The surface covered by the binder centred on a loop of the target and the strand running out of it, with neighbouring strands alongside. It mixed prolines, aliphatic side chains and tyrosines with several charged residues. The target was a peptidase A2 domain-containing protein from Bacillota, possibly represented here by a single domain, and the binder was a nanobody (VHH).

Target sequence: MNLKLKYGLPFTTVVLTHKGKSLSFDNFLIDTGSASTIIAAEIAVELGLGPEPLDVIRKIRGVGGTEYVYEKHISKIQLGTKKLTQFKIQIGDMDYGFEIDGILGMDYLMKSKVVIDLENMILV

Starting nanobody sequence: QLQLVESGGGLVQAGGSLRLSCTASGSTYNMGWFRQGPGKEREFVAYIDFIFPIIYYADSVKGRFTISRDNAKNTLYLQMNSLKSEDTAVYYCAAQDADVYKKIVWGKGTRVTVSS

The two are predicted to dock like this:
């Protein structure tokens, strides 16, 4: 799986599936500094995973202080051949100063046993 | 131990207005109004999203009801205008407890009766 360097940061393509709808997103940031995998609200809505009344909100601590996210389960998240099903994903605001679809955090990276090879710019 | 206390219900003629209040005793995330009419299931009325600047209304009340929140008073409001007999129900406030993960708290409700 190839990494692309954008704004000095490693990006990759992720396929998200929810209730039979699959979409591919090219602007997923690999972020070992994030405990959680987070997607933009716009992407969640496109997949039928948007916020609903009484959905669970979690307070999380970020670099800039306190942030708030929705937590929901997505049917499948896939990076190349590495699939996780019924994955707990966070939905939040993506204010990085550039467009990003989401963040692959340590929760996904550890469970999928991804190796990040920055010399060759690949994921194994 | 989050508690929600509704007030403002009563008897009103069709075409009239009422304002419901819900005061929370602690920190909340999402808050909203639900209602249960005679012989009916509880249904969604209106909701304020905590994270995004979005307000949701049920189609049956859109344009007639307005939800708002006063953070200083920790109080949620429902302004109900152009009331119809179909709006007769017990109105419930609901909120997610900010201090207890996954806990939704409901008020005891306030009765609204719309007479013809």
């Amino acid at each position: 799986m190839n990494l692309k360097l954008k704004y000095g940061l490693p990006f990759t393509t992720v396929v998200l599936t929810h209730k039979g709808k699959s979409l591919s997103f090219d602007n997923f940031l690999i972020d070992t500094g994030s405990a959680s995998t987070i997607i933009a609200a716009e992407i969640a809505v496109e997949l039928g995973l948007g916020p609903e009344p009484l959905d669970v909100i979690r307070k999380i601590r970020g670099v800039g202080g306190t942030e708030y996210v929705y937590e929901k389960h997505i049917s499948k998240i896939q990076l190349g051949t590495k699939k996780l099903t019924q994955f707990k994903i966070q939905i939040g605001d993506m204010d990085y100063g550039f467009e990003i679809d989401g963040i692959l955090g340590m929760d996904y990276l550890m469970k999928s046993k991804v190796v990040i090879d920055l010399e060759n710019m690949i994921l194994v | 131990q989050l508690q929600l206390v509704e007030s403002g219900g009563g008897l009103v003629q069709a075409g009239g207005s009422l304002r419901l209040s819900c005061t929370a005793s602690g920190s909340t995330y999402n808050m909203g109004w639900f209602r249960q009419g005679p012989g009916k299931e509880r249904e969604f009325v209106a909701y304020i999203d905590f994270i995004f600047p979005i307000i949701y209304y049920a189609d049956s009340v859109k344009g007639r009801f307005t939800i708002s929140r006063d953070n200083a008073k920790n109080t949620l409001y429902l302004q109900m205008n152009s009331l119809k007999s179909e709006d007769t129900a017990v109105y419930y406030c609901a909120a997610q407890d900010a201090d207890v993960y996954k806990k939704i708290v409901w008020g005891k409700g306030t009765r609204v009766t719309v007479s013809s």

All structures and effects on binding were computed rather than measured, so they may be mistaken. Residues are numbered sequentially along each chain, not by an antibody scheme. Each variant carried one substitution in the binder and was compared with the template, meaning the best design up to that point.

The substitution I104H, made in the starting design, was predicted to weaken binding. The binder's Ile104 had rested against Leu54 in the target loop, a pairing of two aliphatic side chains. Histidine is flatter and more polar, and may have matched the leucine less well in this setting. The variant could not be placed reliably on the target, so its contacts remained unknown.

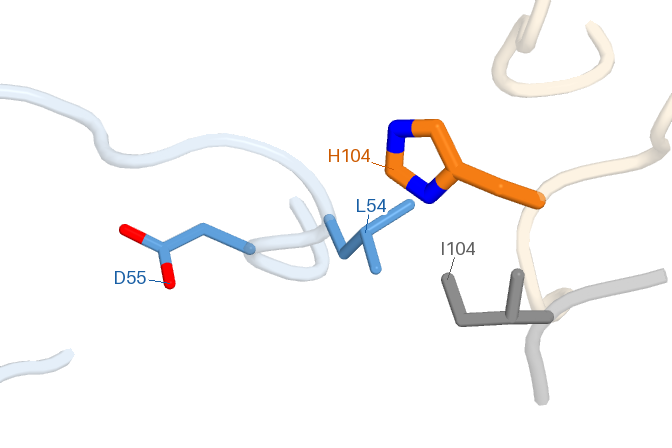
Close-up of I104H, with the old side chain in gray, the new one in orange, and target residues Leu54 and Asp55 in blue. Each close-up shows one of several predicted models, with close polar atoms joined by dashes; only those that persist from model to model count as bonds in the text.

With Y29F, predicted affinity stayed about the same. The binder's Tyr29 had lain against target Ile57 and Tyr68, and phenylalanine kept both contacts, while binder Phe52 picked up one with target Ile91. Since the two side chains differ only by a hydroxyl, the ring seemed to be the useful part. The template kept its tyrosine.

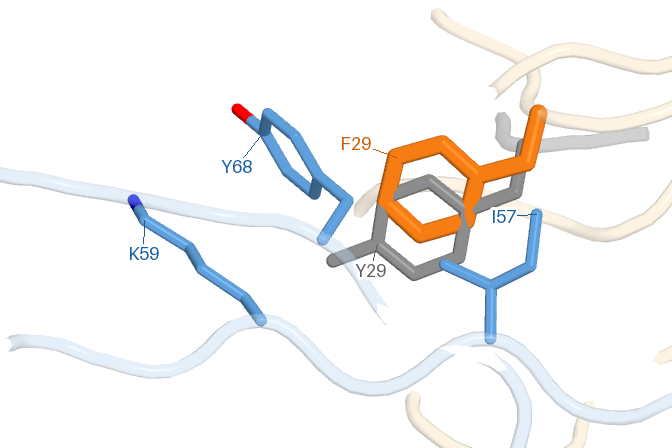
Y29F beside target residues Ile57, Lys59 and Tyr68.

D49V was predicted to diminish binding. The binder's Asp49 had both touched target Tyr70 and formed a hydrogen bond with it. A valine side chain cannot accept such a bond, which may explain the loss, although there was no dependable model of the new complex in which to check.

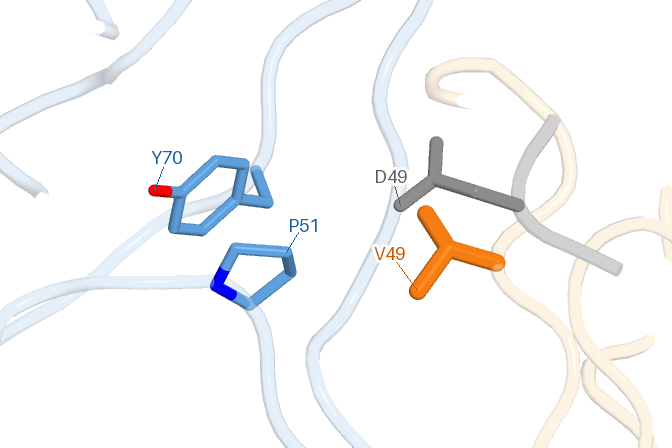
D49V with target residues Pro51 and Tyr70.

Predicted affinity also decreased with Q96L. The binder's Gln96 had lain along Val56 and Ile57 of the target, where the loop becomes a strand, and hydrogen-bonded to the Ile57 backbone. Leucine offers similar bulk without the amide. Its placement was uncertain, but the result suggested that hydrophobic surface could not stand in for a bond to the main chain.

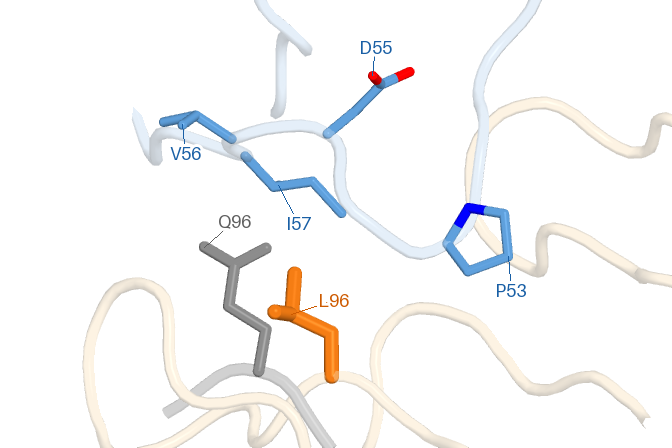
Q96L and the target's Pro53, Asp55, Val56 and Ile57.

Y101M lowered predicted affinity. The binder's Tyr101 had packed against target Val56 and Arg58 while forming hydrogen bonds with Arg58 and Glu71. Tyrosine suits such a mixed patch because it carries a polar tip on a broad nonpolar ring. Methionine has neither ring nor hydroxyl, and the variant yielded no trustworthy binding arrangement.

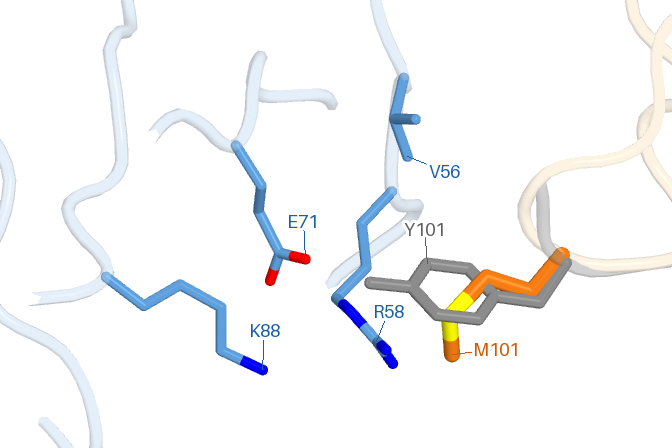
Y101M laid onto the earlier design's pose, with target residues Val56, Arg58, Glu71 and Lys88.

The Y47V variant was predicted to bind more weakly than the template. The binder's Tyr47 had covered Glu52 and Pro53 in the target loop and reached target Tyr70 with a hydrogen bond. Valine was probably too short to span these partners, though the modelled complex was too uncertain to show which contacts survived.

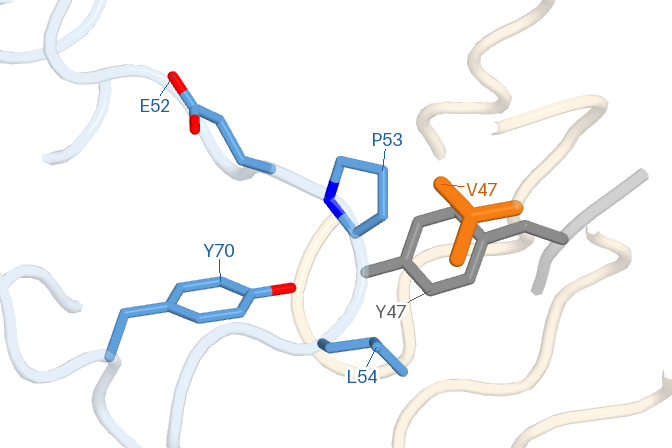
Y47V near target residues Glu52, Pro53, Leu54 and Tyr70.

K102G was predicted to boost binding. The binder's Lys102 had leaned on target Val56, whereas glycine only grazed it, so added contact did not explain the gain. Position 102 lies in the nanobody's third binding loop, directly after Tyr101, and removing the side chain may have relieved crowding or allowed a more favorable backbone shape. This variant became the template.

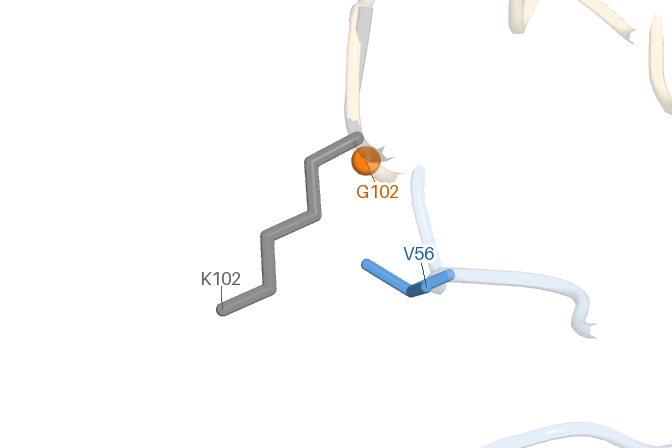
K102G next to the target's Val56.

Placing leucine at the same position, G102L, decreased predicted affinity. Leu102 restored packing against target Val56, but its neighbours shifted. Binder Tyr101 lost its contact with Val56 and traded a hydrogen bond to target Glu71 for one to Arg58, while binder Ile104 moved from target Leu54 to Val56. Both lysine and leucine had now fared worse than glycine, which pointed to bulk or backbone freedom more than to charge. Gly102 stayed.

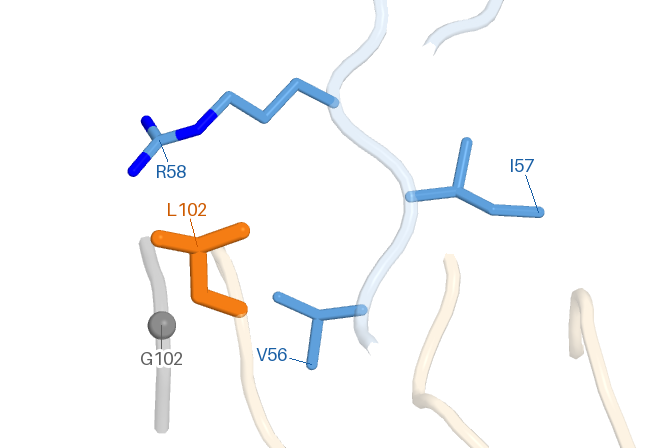
G102L with target residues Val56, Ile57 and Arg58.

Y47L was predicted to weaken binding. In the current template, binder Tyr47 sat against target Glu52 and Pro53. Leucine is longer than the valine tried earlier, yet it too left the complex without a well-defined arrangement. Aromatic rings often stack well on proline, and an aliphatic side chain may have been a poor replacement for that flat face.

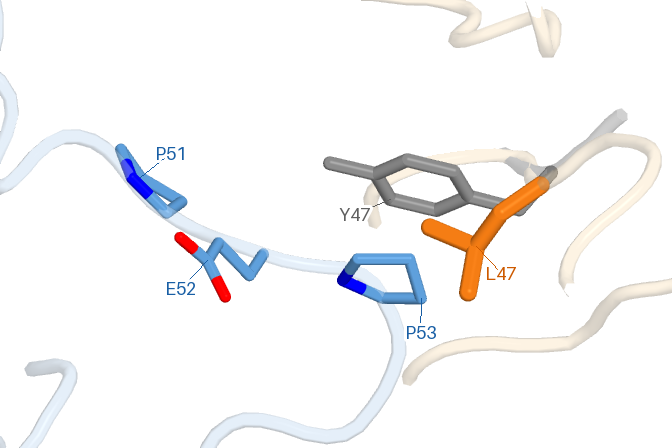
Y47L alongside the target's Pro51, Glu52 and Pro53.

Predicted affinity fell sharply with Y29A. Alanine removed the ring that binder Tyr29 had laid against target Ile57 and Tyr68, and the nanobody could no longer be positioned with confidence. Read together with the neutral Y29F, this suggested that the hydroxyl was dispensable but the large nonpolar surface beneath it was needed.

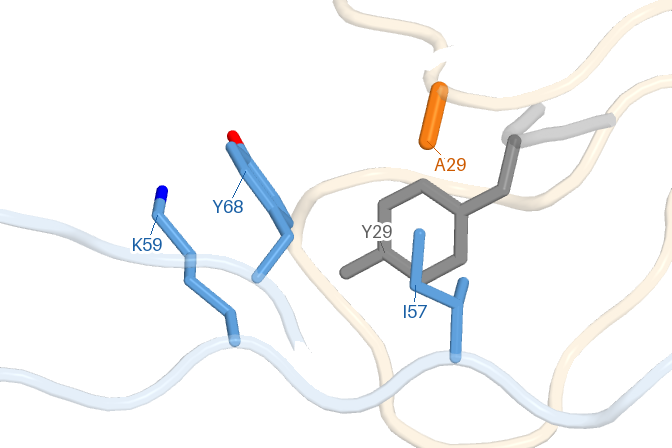
Y29A and target residues Ile57, Lys59 and Tyr68.

D49S diminished predicted binding. Binder Asp49 still had its hydrogen bond and packing contact with target Tyr70 in this template, and no reliable contacts could be assigned to serine. Serine can form hydrogen bonds, but it is shorter and uncharged. With valine also disfavored, the reach or charge of aspartate seemed to count for more than polarity alone.

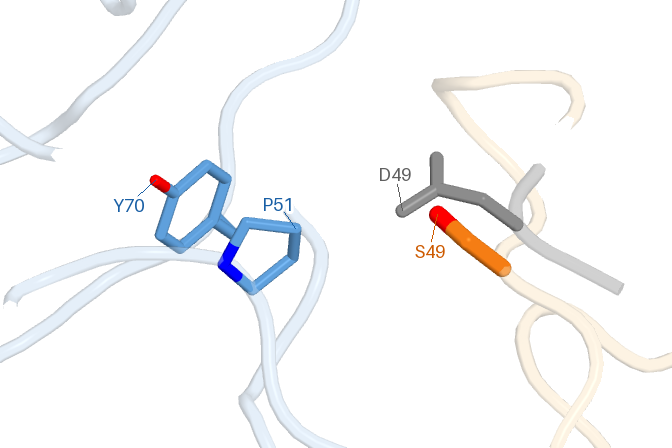
D49S beside the target's Pro51 and Tyr70.

Y101G was predicted to weaken binding greatly. The binder's Tyr101 had been in contact with target Val56 and Arg58 and hydrogen-bonded to Glu71, and glycine left no side chain for either role. It also put two glycines in a row, which may have made the loop too flexible. How this variant would sit on the target was unresolved.

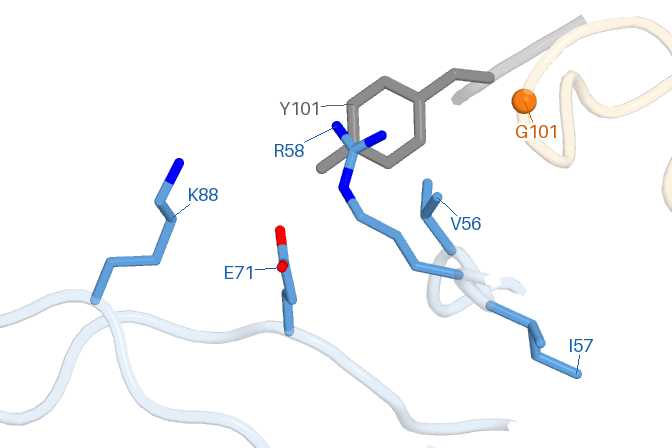
Y101G with target residues Val56, Ile57, Arg58, Glu71 and Lys88.

A large decrease in predicted affinity followed F52I. Phe52, in the binder's second binding loop, had nestled against target Ala41, Pro51 and Tyr70. Isoleucine is also hydrophobic, but it is shorter and branches close to the backbone. No convincing complex emerged, so it could only be inferred that this site needed the size or shape of the ring.

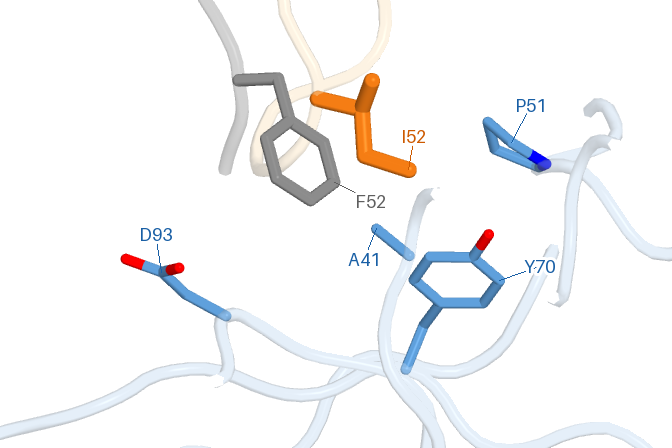
F52I near the target's Ala41, Pro51, Tyr70 and Asp93.

I104H, now made on the template carrying Gly102, was predicted to strengthen binding. Where binder Ile104 had only touched target Leu54, His104 packed against Leu54 and Val56 and hydrogen-bonded to the Leu54 backbone. Elsewhere, binder Tyr47 gained a hydrogen bond to the backbone of target Pro51, binder Asn30 met target Ile57, and binder Tyr101 settled against target Glu71. The binder's Asn30 and Asp49 both lost their hydrogen bonds to target Tyr70.

The same substitution had been unfavorable in the starting design, and the two backgrounds differed only at position 102. Glycine there plausibly let the loop present histidine to the target's main chain, an example of one substitution's value depending on another. The template became K102G+I104H.

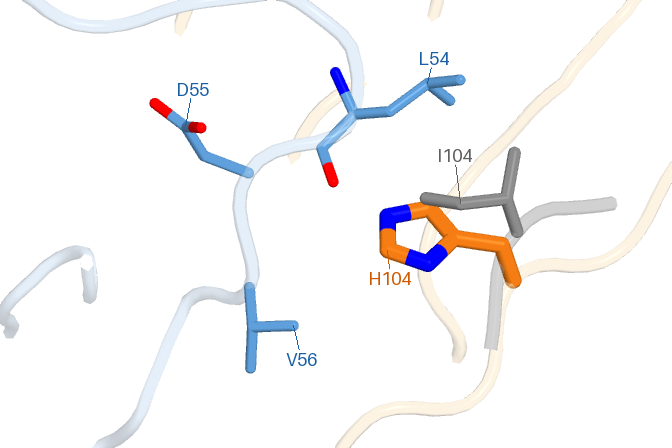
I104H with target residues Leu54, Asp55 and Val56.

Predicted affinity increased with N30S. The binder's Asn30 had pressed on target Ile57, which the smaller serine merely brushed. Binder Phe52 gained contacts with target Ile57 and Tyr68, while binder Phe50 let go of Tyr68. Binder Tyr47 moved onto target Leu54, giving up Glu52 and its bond to the Pro51 backbone. The smaller residue may have made room for the aromatic side chains to repack, and it was carried forward.

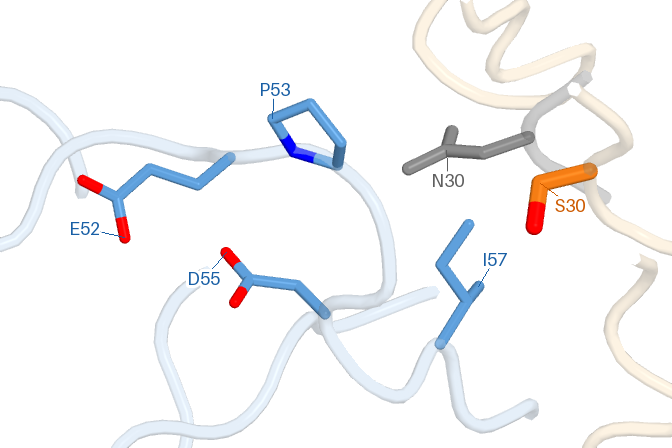
N30S and the target's Glu52, Pro53, Asp55 and Ile57.

On this template, Y47V was predicted to diminish binding severely. Binder Tyr47 had spanned target Pro53 and Leu54, but valine reached only Pro53. The losses extended further, as binder Trp106 came away from Leu54 and binder Tyr101 lost a hydrogen bond to target Lys88. In keeping with the earlier valine and leucine variants, the ring appeared to help seat the target loop against the nanobody.

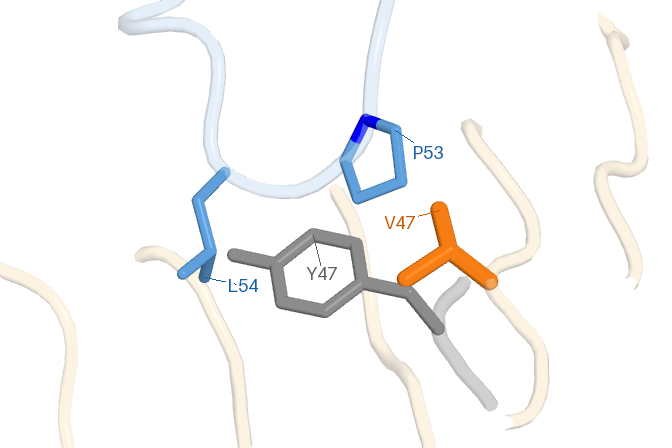
Y47V beside target residues Pro53 and Leu54.

Y101I caused a steep drop in predicted affinity. Binder Tyr101 had packed against target Val56, Arg58 and Glu71, with hydrogen bonds to Glu71 and Lys88. Isoleucine retained only the Arg58 contact. Methionine, glycine and isoleucine had all fallen short, which suggested that this patch favored a long side chain able both to pack and to hydrogen-bond, although no variant separated the ring's contribution from the hydroxyl's.

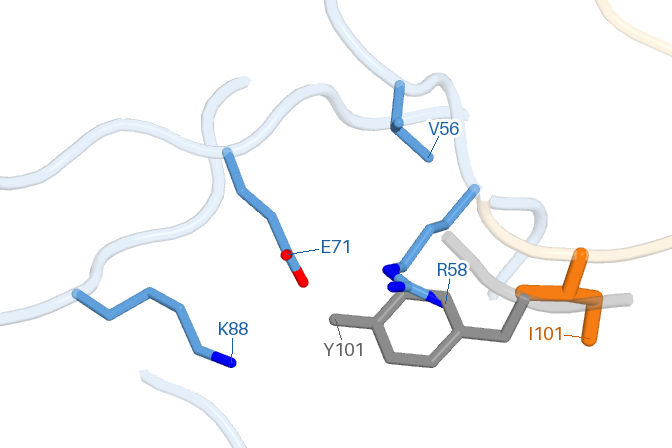
Y101I with the target's Val56, Arg58, Glu71 and Lys88.

The best design overall was N30S+K102G+I104H. It was predicted to bind far more strongly than the starting nanobody, and its interface was modelled with confidence.

Final nanobody sequence: QLQLVESGGGLVQAGGSLRLSCTASGSTYSMGWFRQGPGKEREFVAYIDFIFPIIYYADSVKGRFTISRDNAKNTLYLQMNSLKSEDTAVYYCAAQDADVYGKHVWGKGTRVTVSS

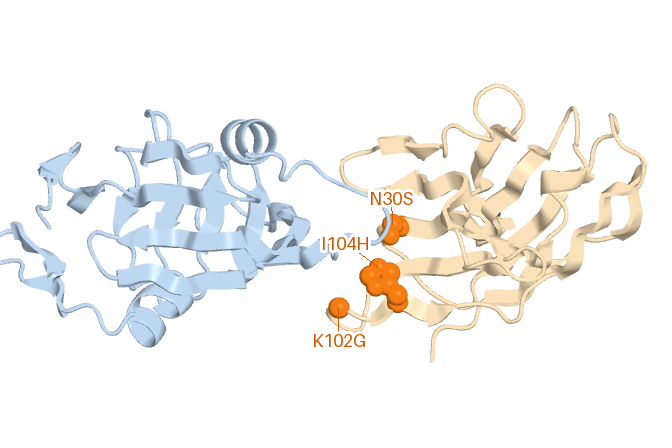
The whole final complex, with the target in pale blue, the binder in pale orange, and the side chains that differ from the start as orange spheres.

Taken together, the predictions favored a binder that covered this target's loop and adjoining strands with aromatic and other nonpolar side chains. Along the loop, binder Phe44, Tyr47 and Tyr56 met target Pro53, binder Ile54 and Tyr56 met target Pro51, and binder Phe34, Tyr47, His104 and Trp106 gathered around target Leu54. On the strands, binder Tyr29, Ile51 and Phe52 shared target Ile57 and Tyr68, with Phe52 extending to Val69 and Tyr70. Variants supported the preference for rings at binder positions 29, 47 and 52, and either tyrosine or phenylalanine served at 29.

The favored polar contacts ran from binder Gln96 to the backbone of target Ile57, from binder His104 to the backbone of target Leu54, and from binder Tyr101 to target Glu71 and Lys88. Small residues were preferred at binder positions 30 and 102, and His104 helped only once Gly102 was present. Aspartate was the best residue tried at binder position 49, though it was tested only before its bond to target Tyr70 disappeared. The changes to avoid, according to the predictions, were replacing the interface rings with small or aliphatic residues, exchanging Gln96 or Tyr101 for purely nonpolar side chains, and putting bulk back at position 102.